Engineer: The target is a DUF2171 domain-containing protein from Streptomyces, possibly just one domain of it. The site spans strands and loops, with hydrophobic side chains among charged ones. The binder is a nanobody, numbered sequentially along its chain.

Target: MAAEQPTMLSHGKLPWPRETLVIDTVSERTGHLVGVIEERTKEGGKVVSRQAFMRPEGGGIEWDVPLERIKRVTEADKA

Starting binder: QVQLVETGGGLVQAGGSLRLSCAASGNISSIDIMGWFRQAPGKQRELVAAILSGGSAKYADSVKGRFTISRDNTKGSVYLQMNSLKPEDTAVYYCAALVSSSYNDDFDYWGRGTQVTVSS

Backbone model:
Amino acid sequence: MAAEQPTMLSHGKLPWPRETLVIDTVSERTGHLVGVIEERTKEGGKVVSRQAFMRPEGGGIEWDVPLERIKRVTEADKA
Amino acid sequence: QVQLVETGGGLVQAGGSLRLSCAASGNISSIDIMGWFRQAPGKQRELVAAILSGGSAKYADSVKGRFTISRDNTKGSVYLQMNSLKPEDTAVYYCAALVSSSYNDDFDYWGRGTQVTVSS
């Protein structure tokens, strides 16, 4: 296939406040939301992807997954 | 308050290398994300690389494999190793920091920038 349009990164809007407890619905891993980084086309500014970054409980190296994979952990979810 | 000072910019031939340094001072323990942005004349400022306090890093596709961001949390420093430089990498490079208490969609603190010029 032909190469995709050139892209750039940007800092993206968090859907919940920084440090909100979230879960990756695929791996079931939980962590605290610390950032969103977007990839956008240079022409047109269309979002190609959004990656959410989480910090593990107790600290350590952050991991990232597509933003659509995470959900906010609520008190009902902890029951 | 956080202050950021970039060093290491300059003129370099295409194919060459430069290492940018950014020294943070002030309340550096509150810094969560550090990044390098660049802006060429007539273009939008773009995030080139970001590194989180735990060490996770993300790169723009245009620099992936050529640039490496690193961070020394004890010194409050962030670095950008730029290899295989191309004329299109010519820009003012800015160090930026996002603190843990921020609700902003943008970085809180910015350096003055350092000029990188890559000649053919």

How do they meet?

Analyst: The structures and binding outcomes here all come from computer models, not measurements. The binder's CDR2 lies against the target's F53, R55 and E62. CDR1 reaches target R18 and R55, CDR3 touches target H11, and the framework rests on target T7 through S10.

Engineer: The first trial is S53Y+D105E. Binder S53, in CDR2, hydrogen-bonds to target R55, and D105, in CDR3, makes a backbone hydrogen bond with target H11. Is affinity left intact?

Analyst: No, predicted affinity drops, and the binder has no reliable placement. Tyrosine may be too bulky and rigid beside target R55, but either edit could be responsible.

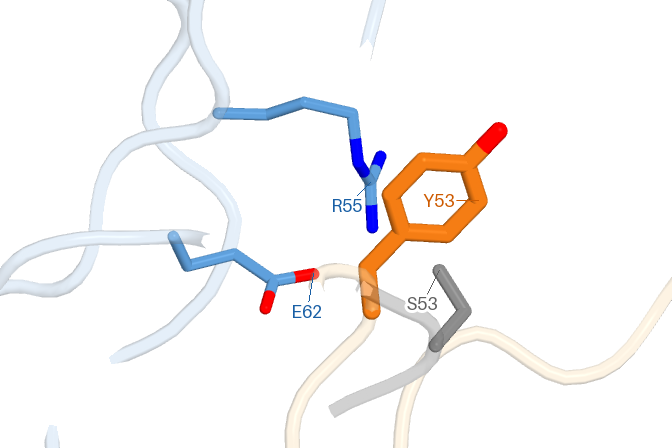
S53Y overlaid on the parent's pose near target R55 and E62, with the old side chain gray, the new one orange and target residues blue. Only one of the repeated predictions is pictured each time, with dashes for its possible hydrogen bonds; the description keeps to bonds found in a majority of the models.

Engineer: In CDR1, I33 has no consistent partner, while L52 in CDR2 sits against target F53 and E62. Would I33Q+L52I lose grip?

Analyst: Yes, its grip is expected to loosen, with no convincing bound arrangement. Isoleucine branches close to the backbone and may fit poorly, or glutamine may unsettle CDR1.

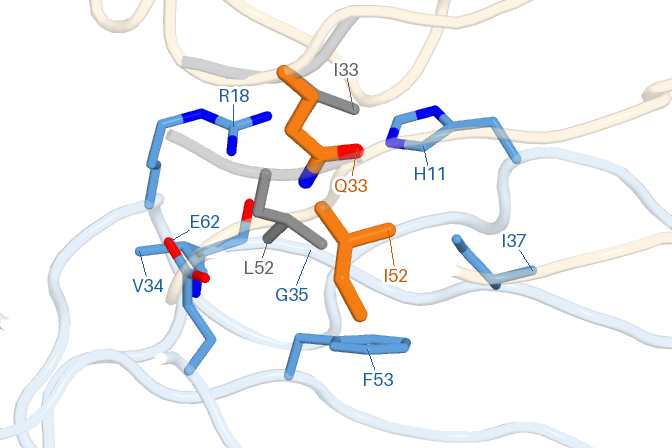
I33Q+L52I overlaid on the parent's pose near target V34, F53 and E62.

Engineer: The backbone of G54 in CDR2 hydrogen-bonds to target E62, and D106 in CDR3 only grazes target H11. Does G54L+D106L stick better?

Analyst: No, modelled binding worsens and the pose is uncertain. Glycine allows backbone angles that leucine resists, so the turn facing target E62 may be distorted, though D106L could also contribute.

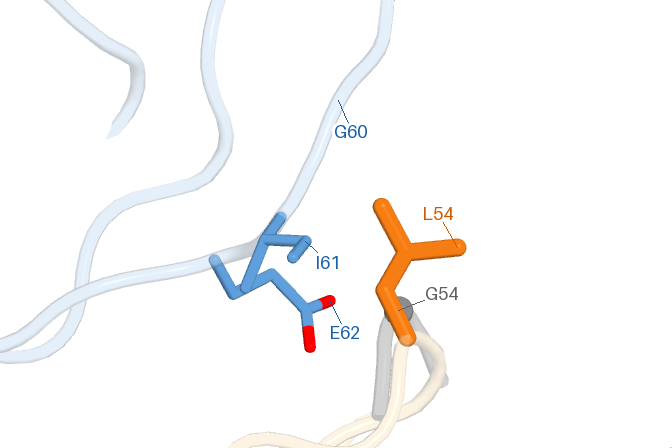
G54L beside target G60, I61 and E62.

Engineer: G54H+V99T replaces the same glycine, plus a CDR3 valine that brushes target R18. Help, hindrance or neither?

Analyst: A predicted hindrance, again without a trustworthy pose. Both variants replacing G54 suffer, suggesting the turn needs glycine, although each carries a second edit. The starting design remains the parent sequence.

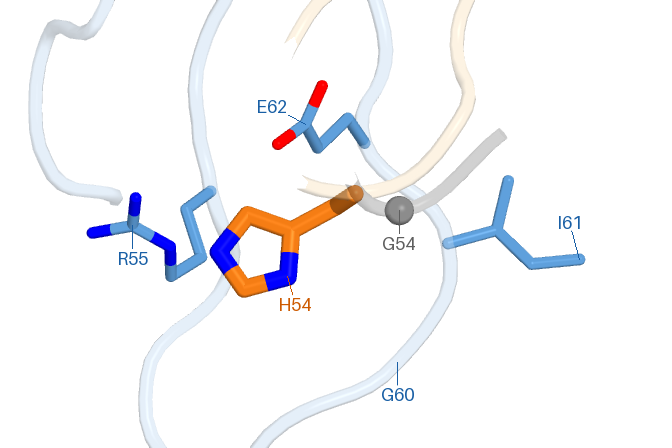
G54H near target R55, I61 and E62.

Engineer: L52F changes only the leucine resting on target F53 and E62. Is it an upgrade?

Analyst: Yes, a large predicted upgrade. The phenylalanine keeps both contacts and extends to target V34 and G35. Its broad, flat ring probably covers a hydrophobic patch that leucine only partly fills. This becomes the parent sequence.

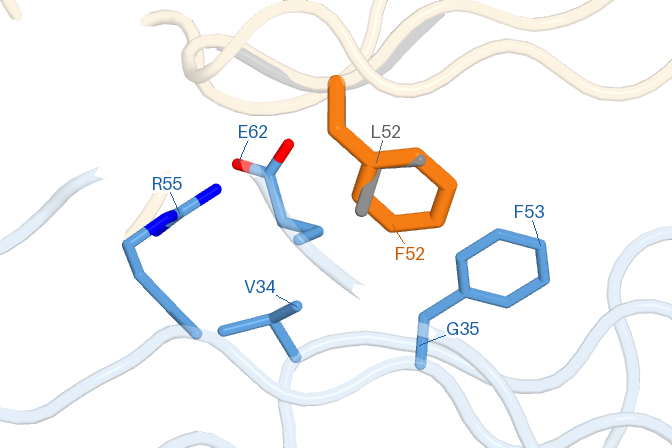
L52F among target V34, G35, F53 and E62.

Engineer: L98 in CDR3 leans on target H11. Does L98I leave affinity intact?

Analyst: Yes, computed affinity is about the same. Isoleucine still meets target H11, so either branching pattern seems to serve. Elsewhere, binder D105 gains a hydrogen bond to target L14's backbone, while binder L47 loses one with target L9. The edit is not kept.

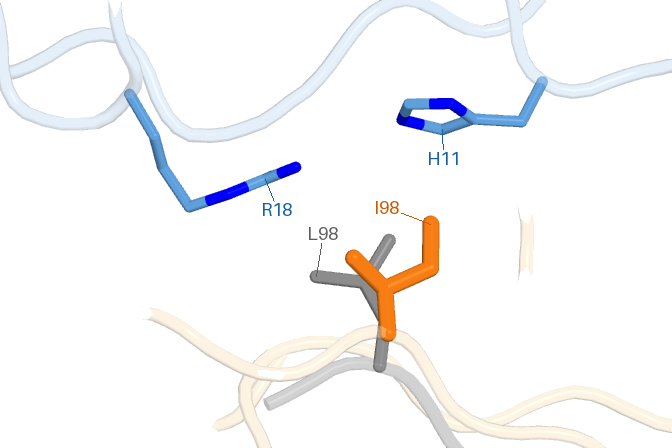
L98I near target H11 and R18.

Engineer: Y59L+L98R alters that leucine by target H11 and a CDR2 tyrosine that skims target L9. Would it lose grip?

Analyst: No, its predicted grip stays roughly the same. Binder L59 remains peripheral. R98 leaves target H11, hydrogen-bonds to target V34's backbone and lies against the like-charged target R18. Binder D32 also loses its salt bridge to target R55. Gains and costs may cancel, and the parent sequence stands.

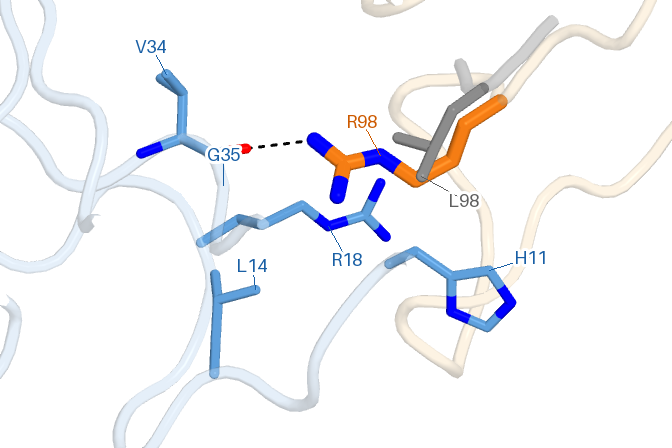
L98R near target H11, R18 and V34.

Engineer: Binder L98 touches target H11, while D105 has its backbone bond to H11 and rests on target K13. Does L98Q+D105Y stick better?

Analyst: No, binding is predicted to worsen. Q98 trades target H11 for a hydrogen bond to target R18, and Y105 keeps the aspartate's contacts. Losing a negative charge near target K13 might matter, but the contacts don't settle the cause.

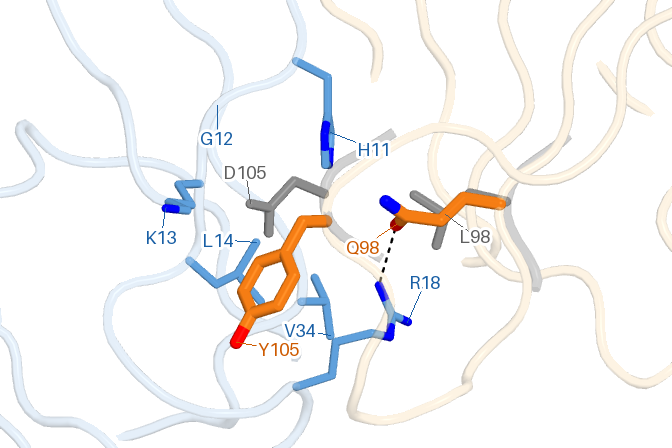
L98Q+D105Y near target H11, K13 and R18.

Engineer: D32 in CDR1 forms a salt bridge with target R55, close to the acidic target E19 and E62. Binder F52 covers target V34, G35, F53 and E62. What is the verdict on D32Y+F52L?

Analyst: A hindrance, by prediction. Y32 lies on target R18 and hydrogen-bonds to target E19, but the salt bridge is gone. L52 no longer reaches target V34 or G35. Given the earlier single edit at 52, losing the ring probably explains much of the drop.

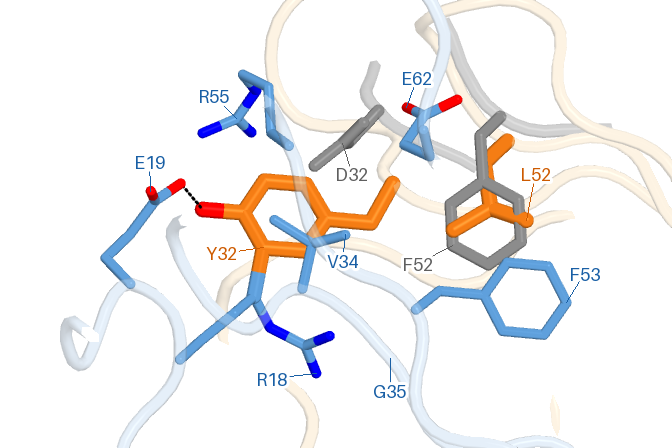
D32Y+F52L near target R18, E19, V34, F53 and R55.

Engineer: D32E+L98I changes the aspartate paired with target R55 and the leucine against target H11. An upgrade?

Analyst: Yes, a predicted upgrade. E32 keeps the salt bridge and adds contact with target V34, though it still has acidic neighbours. I98 stays on target H11, and binder F52 now also reaches target I37. Since L98I alone changes little, glutamate's extra length is the likelier cause. Both edits enter the parent sequence.

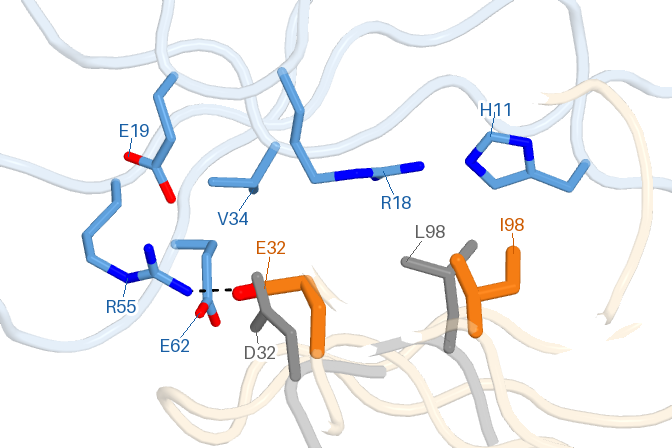
D32E+L98I near target H11, V34 and R55.

Engineer: Binder F52 now spans target V34, G35, I37, F53 and E62. Does F52R leave affinity intact?

Analyst: No, predicted affinity falls sharply, and no dependable pose emerges. Although target E62 offers an opposite charge, the patch is mostly nonpolar, and burying arginine there is probably costly.

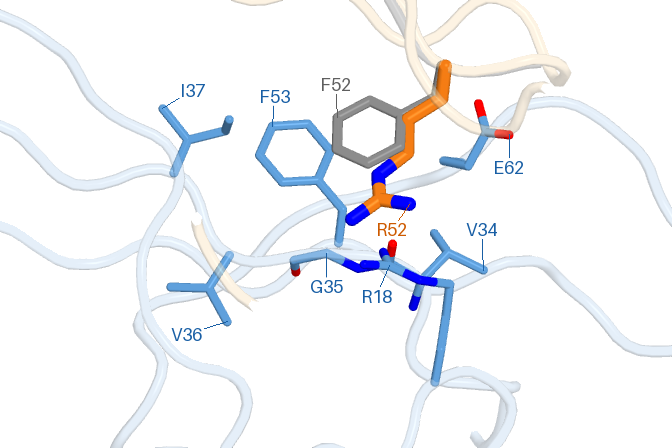
F52R overlaid on the parent's pose near target V34, I37, F53 and E62.

Engineer: Y103 in CDR3 makes no lasting contact with the target. Would Y103M lose grip?

Analyst: No, the modelled grip is about unchanged. Methionine finds no steady partner either, so this side chain seems to contribute little. The parent sequence stays.

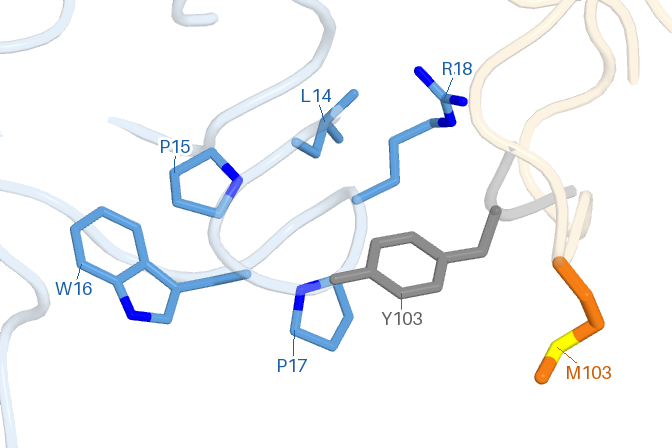
Y103M near target L14, W16 and R18.

Engineer: Binder E32 touches target V34 and pairs with target R55, while N104 in CDR3 grazes target H11 and G12. Does E32D+N104S stick better?

Analyst: No, computed binding is worse. D32 forms salt bridges with both target R18 and R55 but loses V34, and S104 makes a backbone hydrogen bond with target H11. Glutamate's reach may be worth more than those additions, though the two edits aren't separated here.

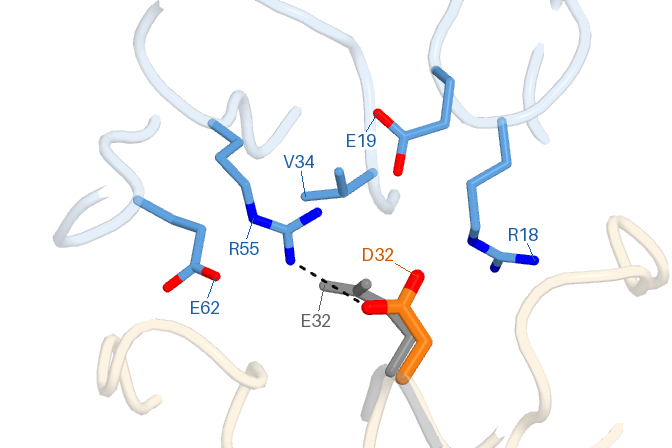
E32D near target R18, V34 and R55.

Engineer: E32D+F52L shortens both binder side chains that touch target V34, the glutamate paired with R55 and the ring beside F53. Help, hindrance or neither?

Analyst: A large predicted hindrance. D32 again pairs with target R18 and R55, but neither residue reaches V34, and L52 also gives up target G35 and I37. Even a new salt bridge from binder D105 to target R18 apparently can't replace that hydrophobic cover.

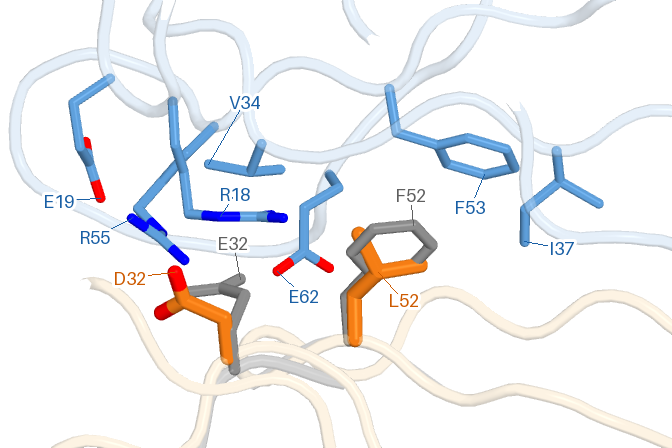
E32D+F52L near target R18, V34, I37, F53 and R55.

Engineer: F52Y+D105H adds a hydroxyl to the ring on the hydrophobic patch and replaces the aspartate resting on target K13. Is that an upgrade?

Analyst: No, a large predicted downgrade. Y52 keeps most of the ring's contacts but loses target I37, while H105 touches target K13 and L14. The hydroxyl may be hard to bury, or the lost negative charge may matter. These modest contact changes don't explain so large a drop.

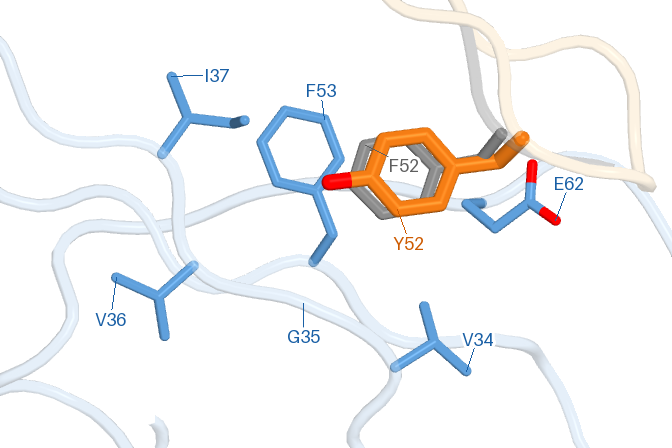
F52Y among target V34, G35, I37 and F53.

Engineer: In CDR2, S53 hydrogen-bonds to target R55. S56 lies on target F53 and E62, with hydrogen bonds to E62 from both backbone and side chain. Does S53Q+S56A leave affinity intact?

Analyst: It goes further: predicted affinity increases. Q53 rests against target R55 without the hydrogen bond. A56 loses the hydroxyl's bond but keeps the backbone one and both packing contacts. Close fit may matter more than those serine bonds, though neither edit can be credited alone. Both are kept.

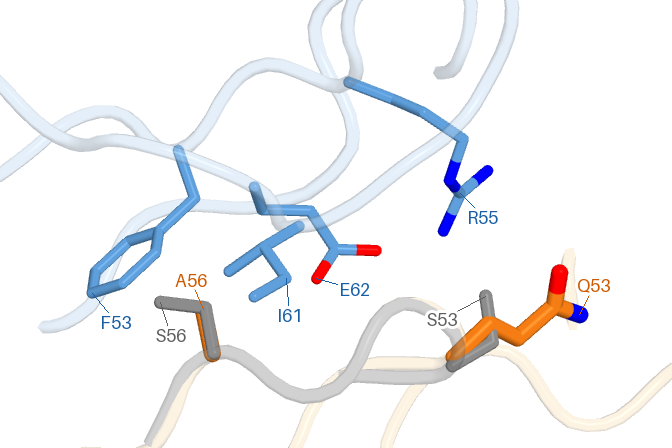
S53Q+S56A beside target F53, R55 and E62.

Engineer: Which design comes out best overall?

Analyst: That one, carrying D32E+L52F+S53Q+S56A+L98I. It is predicted to bind far better than the start, with a confidently modelled interface.

Final binder: QVQLVETGGGLVQAGGSLRLSCAASGNISSIEIMGWFRQAPGKQRELVAAIFQGGAAKYADSVKGRFTISRDNTKGSVYLQMNSLKPEDTAVYYCAAIVSSSYNDDFDYWGRGTQVTVSS

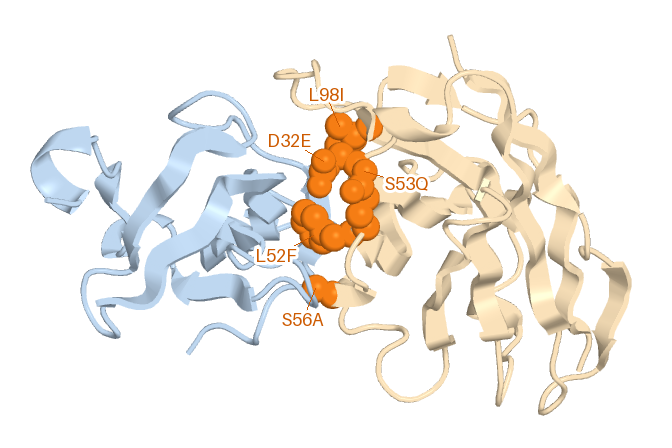
The final complex, with the target pale blue, the binder pale orange and side chains that differ from the start as orange spheres.

Engineer: So what does this target want from a binder?

Analyst: Above all, the predictions favor phenylalanine at binder position 52, covering target V34, G35, I37, F53 and E62. They also favor glutamate at 32, long enough to touch target V34 while pairing with R55. The binder's G54, G55 and A56 offer backbone hydrogen bonds to target E62, and glutamine at 53 with alanine at 56 does better than two serines. Leucine or isoleucine at 98 suits target H11, while framework L47 rests on target L9 and S10.

At binder position 52, the predictions argue against arginine and leucine. With less certainty, because the edits come in pairs, they also disfavor isoleucine or tyrosine there, tyrosine at 53, bulky residues at 54 and replacing D105. Extra salt bridges are not expected to make up for leaving the hydrophobic patch uncovered.